The starting design was a 115-residue nanobody modelled against 3-deoxy-manno-octulosonate cytidylyltransferase. All structures and binding outcomes here are computer predictions, not measurements.

Target sequence: MPQAVVVIPARWASKRFPGKVLAPLAGRPLVLHACGIASRARTVRRVIVATDDDRVRHAVEEAGFEAAMTAPDHPSGTDRVAEVARGLEEAIVIGLQADEPFLEPGDLDALASAVAAPGGPRLATLAAPLRGREAWLDPNAVKVAAAADGRALYFSRAPIPYVRRGGLLEQPPAGGPPACARLHVGVYAWRREALLEFAGLPPSPLEKAEGLEQLRALEAGWRVLVLPASGRPMGVDTPEDLERAEREFGRTTGTGPR

Starting nanobody: QVQLQESGGGLVQAGGSLRLSCAVSGITGPVEFYYWYRQAPGKQRELVAIIAKKGITIYADSAKGRFTISRDNTKNTVYLQMDNLKPEDTAVYYCNAAVSLRAYWGQGTQVTVSS

This is the structural model for those sequences.
């Protein structure tokens, strides 16, 4: 069984939601939900919250989880994960965002196993079904096109793939996205050395145009494997998102994962 | 049935003080976390302060040095002492109590700081 380390980047600052990683969901700070998910994954030997603020570190450590202070000026969560990964011995690193409270632990195990396999990819990520036309059109919902073997072909904020039957000037069809259109779920498993190499690469032209860092890996010629996500992933970026997440949490059980 | 009741809001001159209270009733276990949030008209709800069961306190930058969160576990009540109030502190203040993996919100109490 592969042994992975989960690194959860969790800075204090958030443009639309300051202190977001400590906001309450079902009575627990968001970052602790991510820690709980990671701790229940069978391949995960260690969970480290990478933060830039003692308030986050203190909350995480009081709950019994490991935290590491990282530089405050990282341009991305992936760069923050890479800083921690430099000091690790484990071959597999999973970057898990603090704002994904509905991810299934088994999906982390699937990612770790895929990257650990002989001849496996340097990088693997998740996708879920698109739930209707609204998500397909939403530029904040990232879409992924993948080959039958799961290899990512492209990621975009645009409603990909183009559906020819609607003509050149028409909106995507009223019947919603085709089944091959998938929602990207921004959780990544890396070979540790590949993560460190990725962080050293300059941002690529498509990455800059889309605002999607994973395009750097595609432009570098890397195979990026896309696995199916379980459940109903839902990110929290605004206070309104937190309200929706609280309603979803209450609908499912009234109790959350640890 | 769990209920949260905020009190202590009102109108105060700039530089003044208020003490907010939030009493929790209908619970069967300890409150793990209390939060104070506030929301000014036309703005997003924002964190003010957190206090954990063991007494650890966390403050947003806007509150640090001026506000003090505290709790009385025998009364199941959380407090927010607000000193040196400024007009920008004008907002509805909400408490949140986390009990048994559930979070409960109060109805809010208005704080208005006049210049």
């Amino acid at each position: 069984m592969p042994q992975a380390v989960v690194v959860i980047p969790a800075r204090w600052a958030s443009k639309r939601f300051p202190g977001k990683v400590l906001a309450p969901l079902a009575g627990r700070p968001l970052v602790l939900h991510a820690c709980g998910i990671a701790s229940r994954a069978r391949t995960v030997r260690r969970v480290i919250v990478a933060t830039d603020d003692d308030r986050v570190r203190h909350a995480v450590e009081e709950a019994g989880f490991e935290a590491a202070m990282t530089a405050p000026d990282h341009p991305s969560g992936t760069d923050r994960v890479a800083e921690v990964a430099r000091g690790l011995e484990e071959a597999i690193v999973i970057g898990l965002q603090a704002d994904e409270p509905f991810l299934e632990p088994g999906d982390l195990d699937a990612l770790a196993s895929a990257v650990a396999a002989p001849g496996g990819p340097r990088l693997a990520t998740l996708a879920a079904p698109l739930r209707g036309r609204e998500a397909w059109l939403d530029p904040n919902a990232v879409k992924v096109a993948a080959a039958a073997d799961g290899r990512a072909l492209y990621f975009s904020r645009a409603p990909i793939p183009y559906v020819r039957r609607g003509g050149l000037l028409e909106q995507p069809p009223a019947g919603g996205p085709p089944a091959c259109a998938r929602l990207h779920v921004g959780v990544y498993a890396w070979r540790r050395e590949a993560l460190l190499e990725f962080a050293g690469l300059p941002p690529s032209p498509l990455e800059k145009a889309e605002g999607l860092e994973q395009l750097r890996a595609l432009e570098a010629g890397w195979r990026v494997l896309v696995l199916p996500a379980s459940g109903r992933p839902m990110g929290v970026d605004t206070p309104e998102d937190l309200e929706r997440a609280e309603r979803e949490f209450g609908r499912t059980t009234g109790t959350g994962p640890r | 049935q769990v209920q949260l009741q905020e009190s202590g809001g009102g109108l105060v001159q700039a530089g003044g003080s208020l003490r907010l209270s939030c009493a929790v009733s209908g619970i069967t276990g300890p409150v793990e976390f209390y939060y104070w949030y506030r929301q000014a008209p036309g703005k997003q709800r924002e964190l003010v302060a957190i206090i954990a069961k063991k007494g650890i306190t966390i403050y947003a930058d806007s509150a640090k040095g001026r506000f003090t969160i505290s709790r009385d576990n025998t009364k199941n009540t959380v407090y927010l002492q607000m000193d040196n109030l400024k007009p920008e502190d004008t907002a509805v203040y909400y408490c949140n109590a986390a009990v048994s993996l559930r979070a409960y919100w109060g109805q809010g109490t208005q704080v208005t700081v006049s210049s």

Numbering runs sequentially along each chain, without an antibody numbering scheme. The nanobody sat across a target loop running from P24 to P29. Its Y35 and Y37 lay against P24, F33 against P29, and CDR3 residues A98 and A103 against G27 and A26, respectively.

CDR2 covered a neighbouring, mostly helical patch: I50 met target L22, I58 met W12, L22 and R55, I56 met H58 and E62, and K54 also reached E62. Target R55 formed a salt bridge with the nanobody's D61 and a hydrogen bond to its Y59 backbone, with the like-charged K64 nearby. Framework residues L47 and Q44 touched target W12 and P239.

Each mutant was built on the incumbent, meaning the best design up to that point, and compared with it.

## Mutant 1: I56T/R102D/A103N

The I56T/R102D/A103N variant was predicted to bind far more strongly than the starting design. In CDR3, A103 had simply touched target A26, whereas N103 rested against P24 and hydrogen-bonded to the backbone of L25, A26 and G27. An asparagine amide can both donate and accept hydrogen bonds, which suits a loop with exposed backbone.

In CDR2, T56 traded isoleucine's contacts with H58 and E62 for a hydrogen bond to E62. Position 102 only grazed A26 and G27 with either residue. The nanobody also gained a backbone hydrogen bond between K54 and E62, and its N96 and W105 closed in on P24. N103 looked like the main contributor, but it was not isolated. All three edits were carried forward.

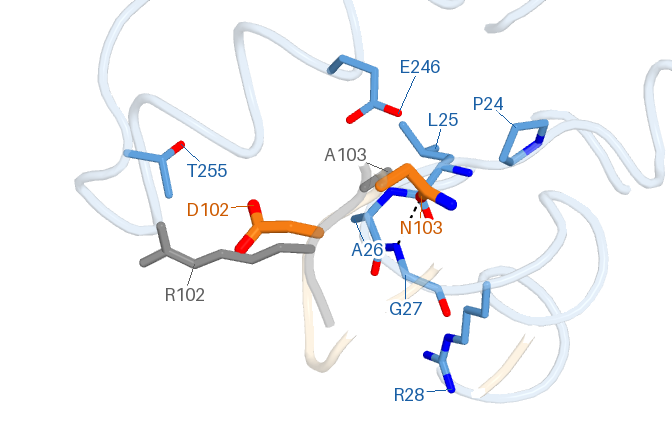
A103N and R102D beside target P24 to R28, with old side chains in gray, new ones in orange and target residues in blue. The close-ups each come from a single predicted structure, whose polar contacts are dashed; a bond that most other predictions lack is treated as absent in the text.

## Mutant 2: F33V

Predicted affinity dropped sharply with F33V, and the edit was discarded. The CDR1 phenylalanine had lain against target R28 and P29, and with valine the model could not place the nanobody reliably. A flat ring offers proline a broad surface, which the short, branched valine probably could not supply.

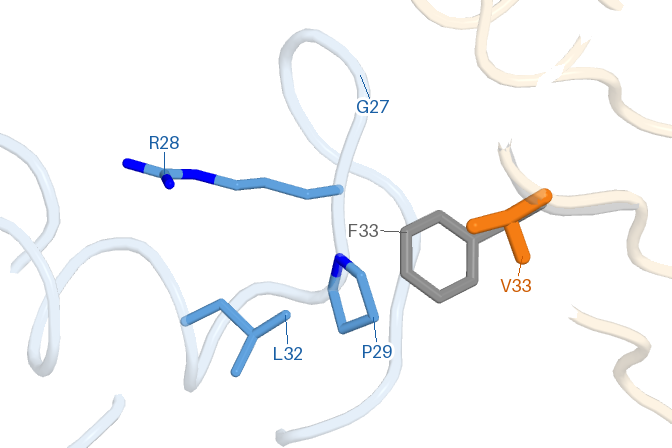
F33V laid onto the earlier design's pose, near target G27, R28, P29 and L32.

## Mutant 3: A98T

With A98T, computed binding came out much weaker than for the incumbent. A98 in CDR3 had sat directly against target G27, and the threonine mutant had no dependable pose. Glycine lets a partner approach the backbone closely, so even an extra methyl and hydroxyl may have been too much. Alanine stayed.

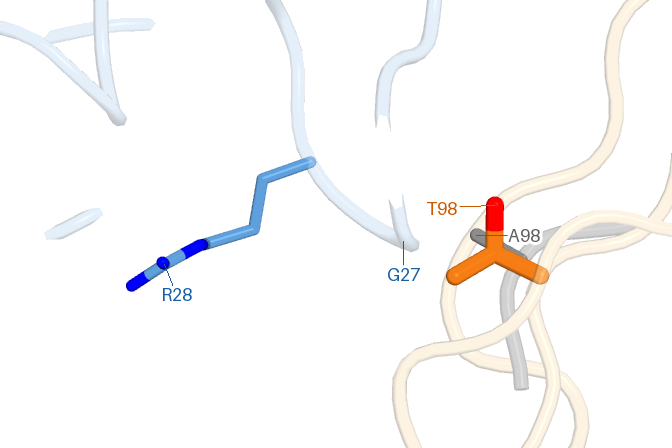
A98T next to target G27 and R28.

## Mutant 4: Y35V/L101T/N103D

Judged against the incumbent, Y35V/L101T/N103D greatly diminished predicted binding and was dropped. No convincing complex emerged, so only the old contacts offer clues. Y35V removed a ring from target P24, while L101T changed a residue that just brushed A26 and G27. N103D kept asparagine's shape but replaced its hydrogen-bond donor with a negative charge, a poor match for backbone carbonyls. The changes at 35 and 103 were both plausible culprits.

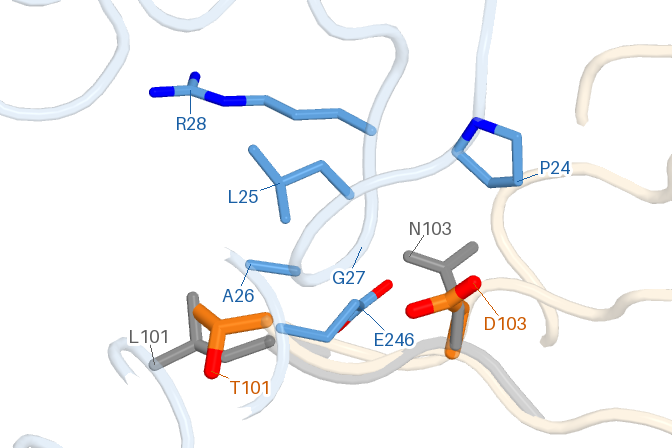
N103D and L101T laid onto the earlier design's pose, with target P24 to R28 and E246.

## Mutant 5: L101R

The L101R variant appeared to bind more strongly than the incumbent in the prediction, and took its place. This CDR3 position made only glancing contact with target A26 and G27, before and after. Arginine generally tolerates solvent better than leucine, but the contacts did not explain the gain.

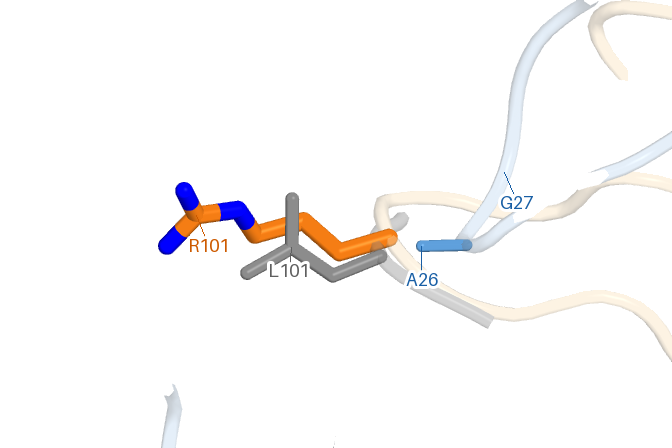
L101R near target A26 and G27.

## Mutant 6: T56K/N103Q

Modelled affinity was far lower for T56K/N103Q, so neither edit was kept. The nanobody's K56 still touched target E62 but lacked threonine's hydrogen bond. Q103, one methylene longer than asparagine, kept the bond to the G27 backbone but lost those to L25 and A26, along with the P24 contact. It instead hydrogen-bonded to R251, T252 and T253 near the target's C terminus.

Elsewhere, the nanobody's N96 left P24 and K64 moved away from R55. F33 reached target L32, Y35 bonded to the G27 backbone, and Q39 met P257. This suggested a shifted pose whose new contacts did not make up for the looser grip on the loop.

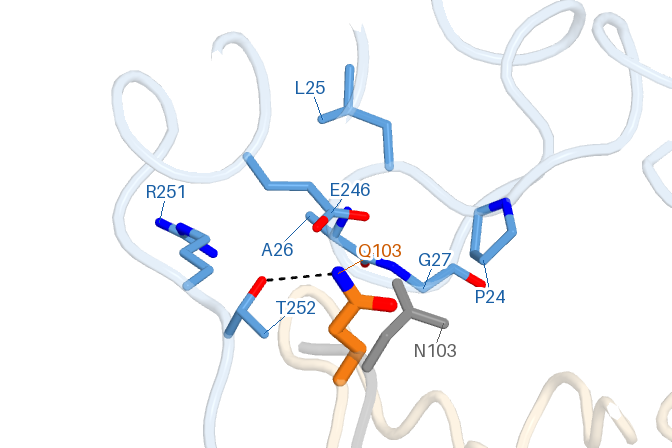
N103Q with target P24 to G27, E246, R251 and T252.

## Mutant 7: N96T/N103L

With N96T/N103L, predicted binding came out far weaker, and the incumbent stood. Both CDR3 asparagines had touched target P24, and without them the pose became uncertain. Leucine is close to asparagine in size, but its side chain cannot hydrogen-bond to the L25 to G27 backbone. That was a likely cause, though N96T may have contributed.

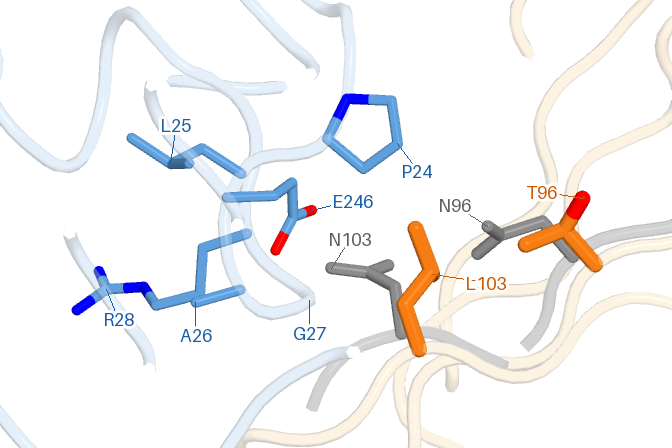
N103L and N96T beside target P24 to R28 and E246.

## Mutant 8: Y35G/I50Q/T56G/I58F

Relative to the incumbent, Y35G/I50Q/T56G/I58F brought a large loss in computed binding and was rejected. The glycines removed the ring on target P24 and the hydroxyl that bonded to E62. I50Q put a polar group where isoleucine had met L22, and I58F put a rigid ring where isoleucine had fitted among W12, L22, R55 and A59. With no trustworthy pose, the blame could not be divided.

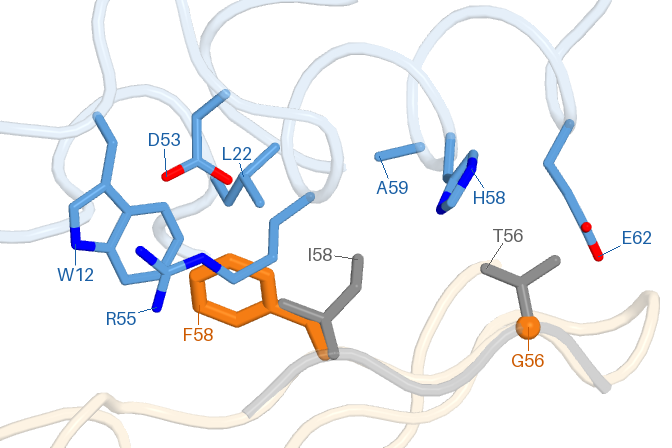
I58F and T56G laid onto the earlier design's pose, with target W12, L22, R55, H58, A59 and E62.

## Mutant 9: I50F/K54R/I58V/N103R

The I50F/K54R/I58V/N103R variant was expected to bind much less strongly than the incumbent, and was set aside. The model found no settled arrangement for it. In CDR2, the edits enlarged the residue on target L22, shortened the one by W12 and kept a positive charge beside E62. In CDR3, arginine was probably too long to reproduce asparagine's bonds to the loop backbone, but no single cause could be established.

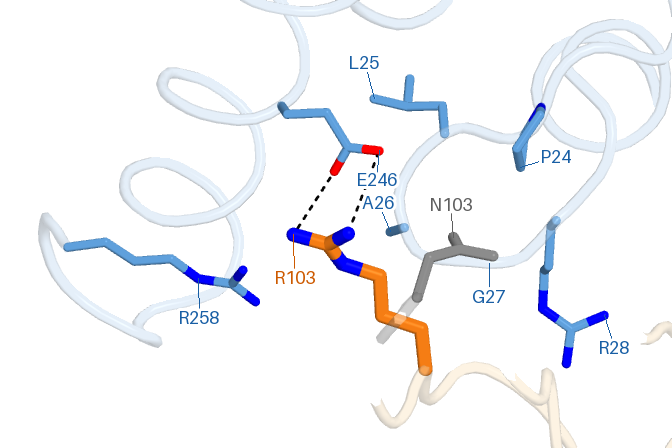
N103R with target P24 to R28, E246 and R258.

## Mutant 10: A98F

Predicted affinity fell steeply with A98F, so alanine was retained. Replacing the methyl against target G27 with a benzyl group left no credible pose. Since polar threonine and nonpolar phenylalanine both fared badly as single edits, lack of room was the simplest inference.

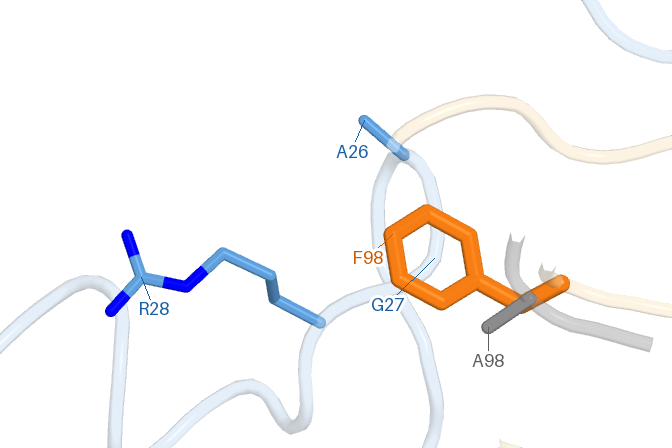
A98F next to target A26, G27 and R28.

## Mutant 11: A52W

With A52W, modelled binding came out weaker than for the incumbent, and the edit was not kept. A52 in CDR2 had touched target E62, whereas tryptophan leaned on A59. The nanobody's K54 lost both its backbone hydrogen bond and its packing with E62. Y35 gained a bond to the target's L22 backbone and K64 drew away from R55, but these evidently did not compensate. The bulky indole may have pushed CDR2 off E62.

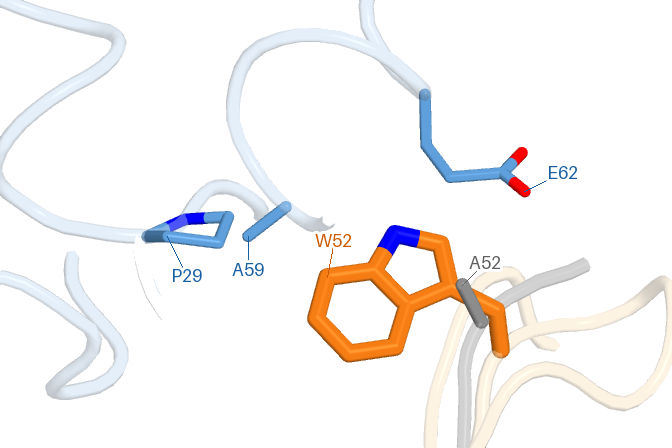
A52W near target P29, A59 and E62.

## Mutant 12: F33Y/D102R

Judged against the incumbent, F33Y/D102R improved predicted binding, and both edits were carried forward. Y33 preserved the aromatic contact with target R28 and P29 that phenylalanine had made. D102R restored the starting residue, which, like aspartate, only skimmed A26 and G27. The contacts were essentially unchanged and did not reveal why the pair helped.

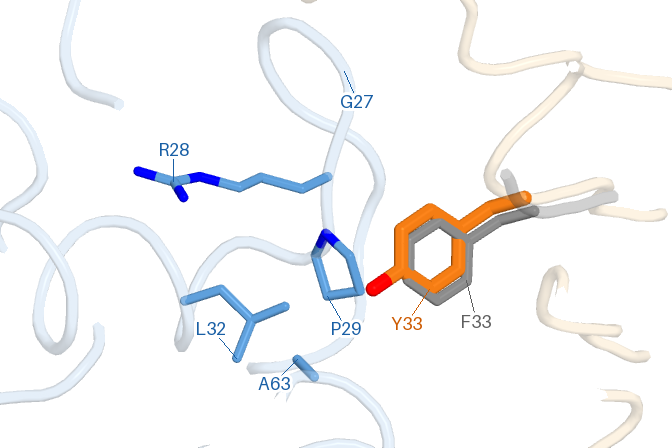
F33Y with target G27, R28, P29, L32 and A63.

## Mutant 13: I58L/S100G

The I58L/S100G variant was computed to bind far less strongly than the incumbent and was discarded. The nanobody's L58 kept isoleucine's contacts with target W12, L22 and R55 but lost A59. S100 had made no consistent contact, and G100 only just reached G27. These small changes hardly accounted for so large a drop. Glycine may have loosened CDR3, but it was not tested alone.

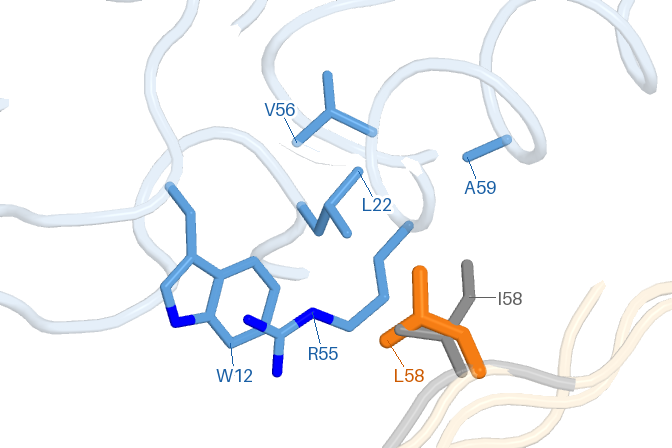
I58L among target W12, L22, R55, V56 and A59.

## Mutant 14: E32D/A52L/T56K/I58L

Predicted affinity improved with E32D/A52L/T56K/I58L, which became the incumbent. Where A52 had touched only target E62, L52 spanned H58, A59 and E62. K56 gave up threonine's contact and hydrogen bond with E62 but stayed against H58. L58 left W12, L22 and A59 to lie against R55 and H58. Position 32 in CDR1 had no lasting contact either way.

The nanobody's L47 also picked up contact with W12, and its K53 gained a backbone hydrogen bond to E62. Leucine at 52 plausibly filled space along the helix without tryptophan's disruption, though the gain belonged to the whole set. T56K and I58L had each appeared in a much poorer mutant, so neither could be judged apart from its companions.

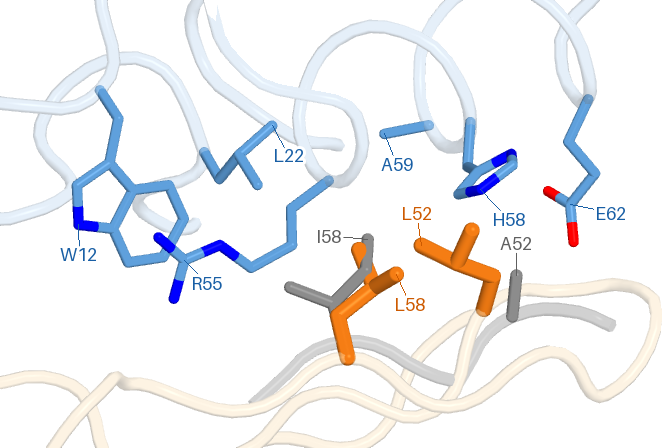
I58L and A52L with target W12, L22, R55, H58, A59 and E62.

## What the predictions favor

Mutant 14 was the best design overall, with a confidently modelled interface and far stronger predicted binding than the start. Its net edits were E32D/F33Y/A52L/I56K/I58L/L101R/A103N. In this model, the nanobody's R102 also touched target T255 and hydrogen-bonded to the G256 backbone.

Final sequence: QVQLQESGGGLVQAGGSLRLSCAVSGITGPVDYYYWYRQAPGKQRELVAIILKKGKTLYADSAKGRFTISRDNTKNTVYLQMDNLKPEDTAVYYCNAAVSRRNYWGQGTQVTVSS

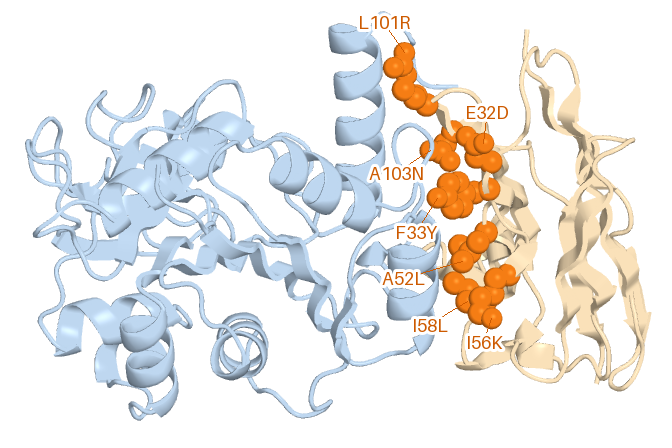
The final complex, with the target in pale blue, the nanobody in pale orange and side chains that differ from the start as orange spheres.

On the target's P24 to P29 loop, the predictions favored close fit and backbone hydrogen bonds. That meant an aromatic residue at nanobody position 33 against R28 and P29, alanine at 98 against G27, and asparagine at 103 for the L25 to G27 backbone. Y35, Y37, N96 and W105 surrounded P24. Arginine was preferred to leucine at the peripheral position 101.

On the helical patch, they favored medium-sized aliphatic residues at nanobody positions 50, 52 and 58, facing target L22, R55, H58 and A59. The best design also held E62 through the CDR2 backbone and retained the salt bridge from its D61 to R55.

The clearest things to avoid, each shown by a single edit, were losing the ring at 33, enlarging 98 and placing tryptophan at 52. Every mutant that replaced N103, Y35 or I50 was also predicted to bind far worse, although those changes always came with others.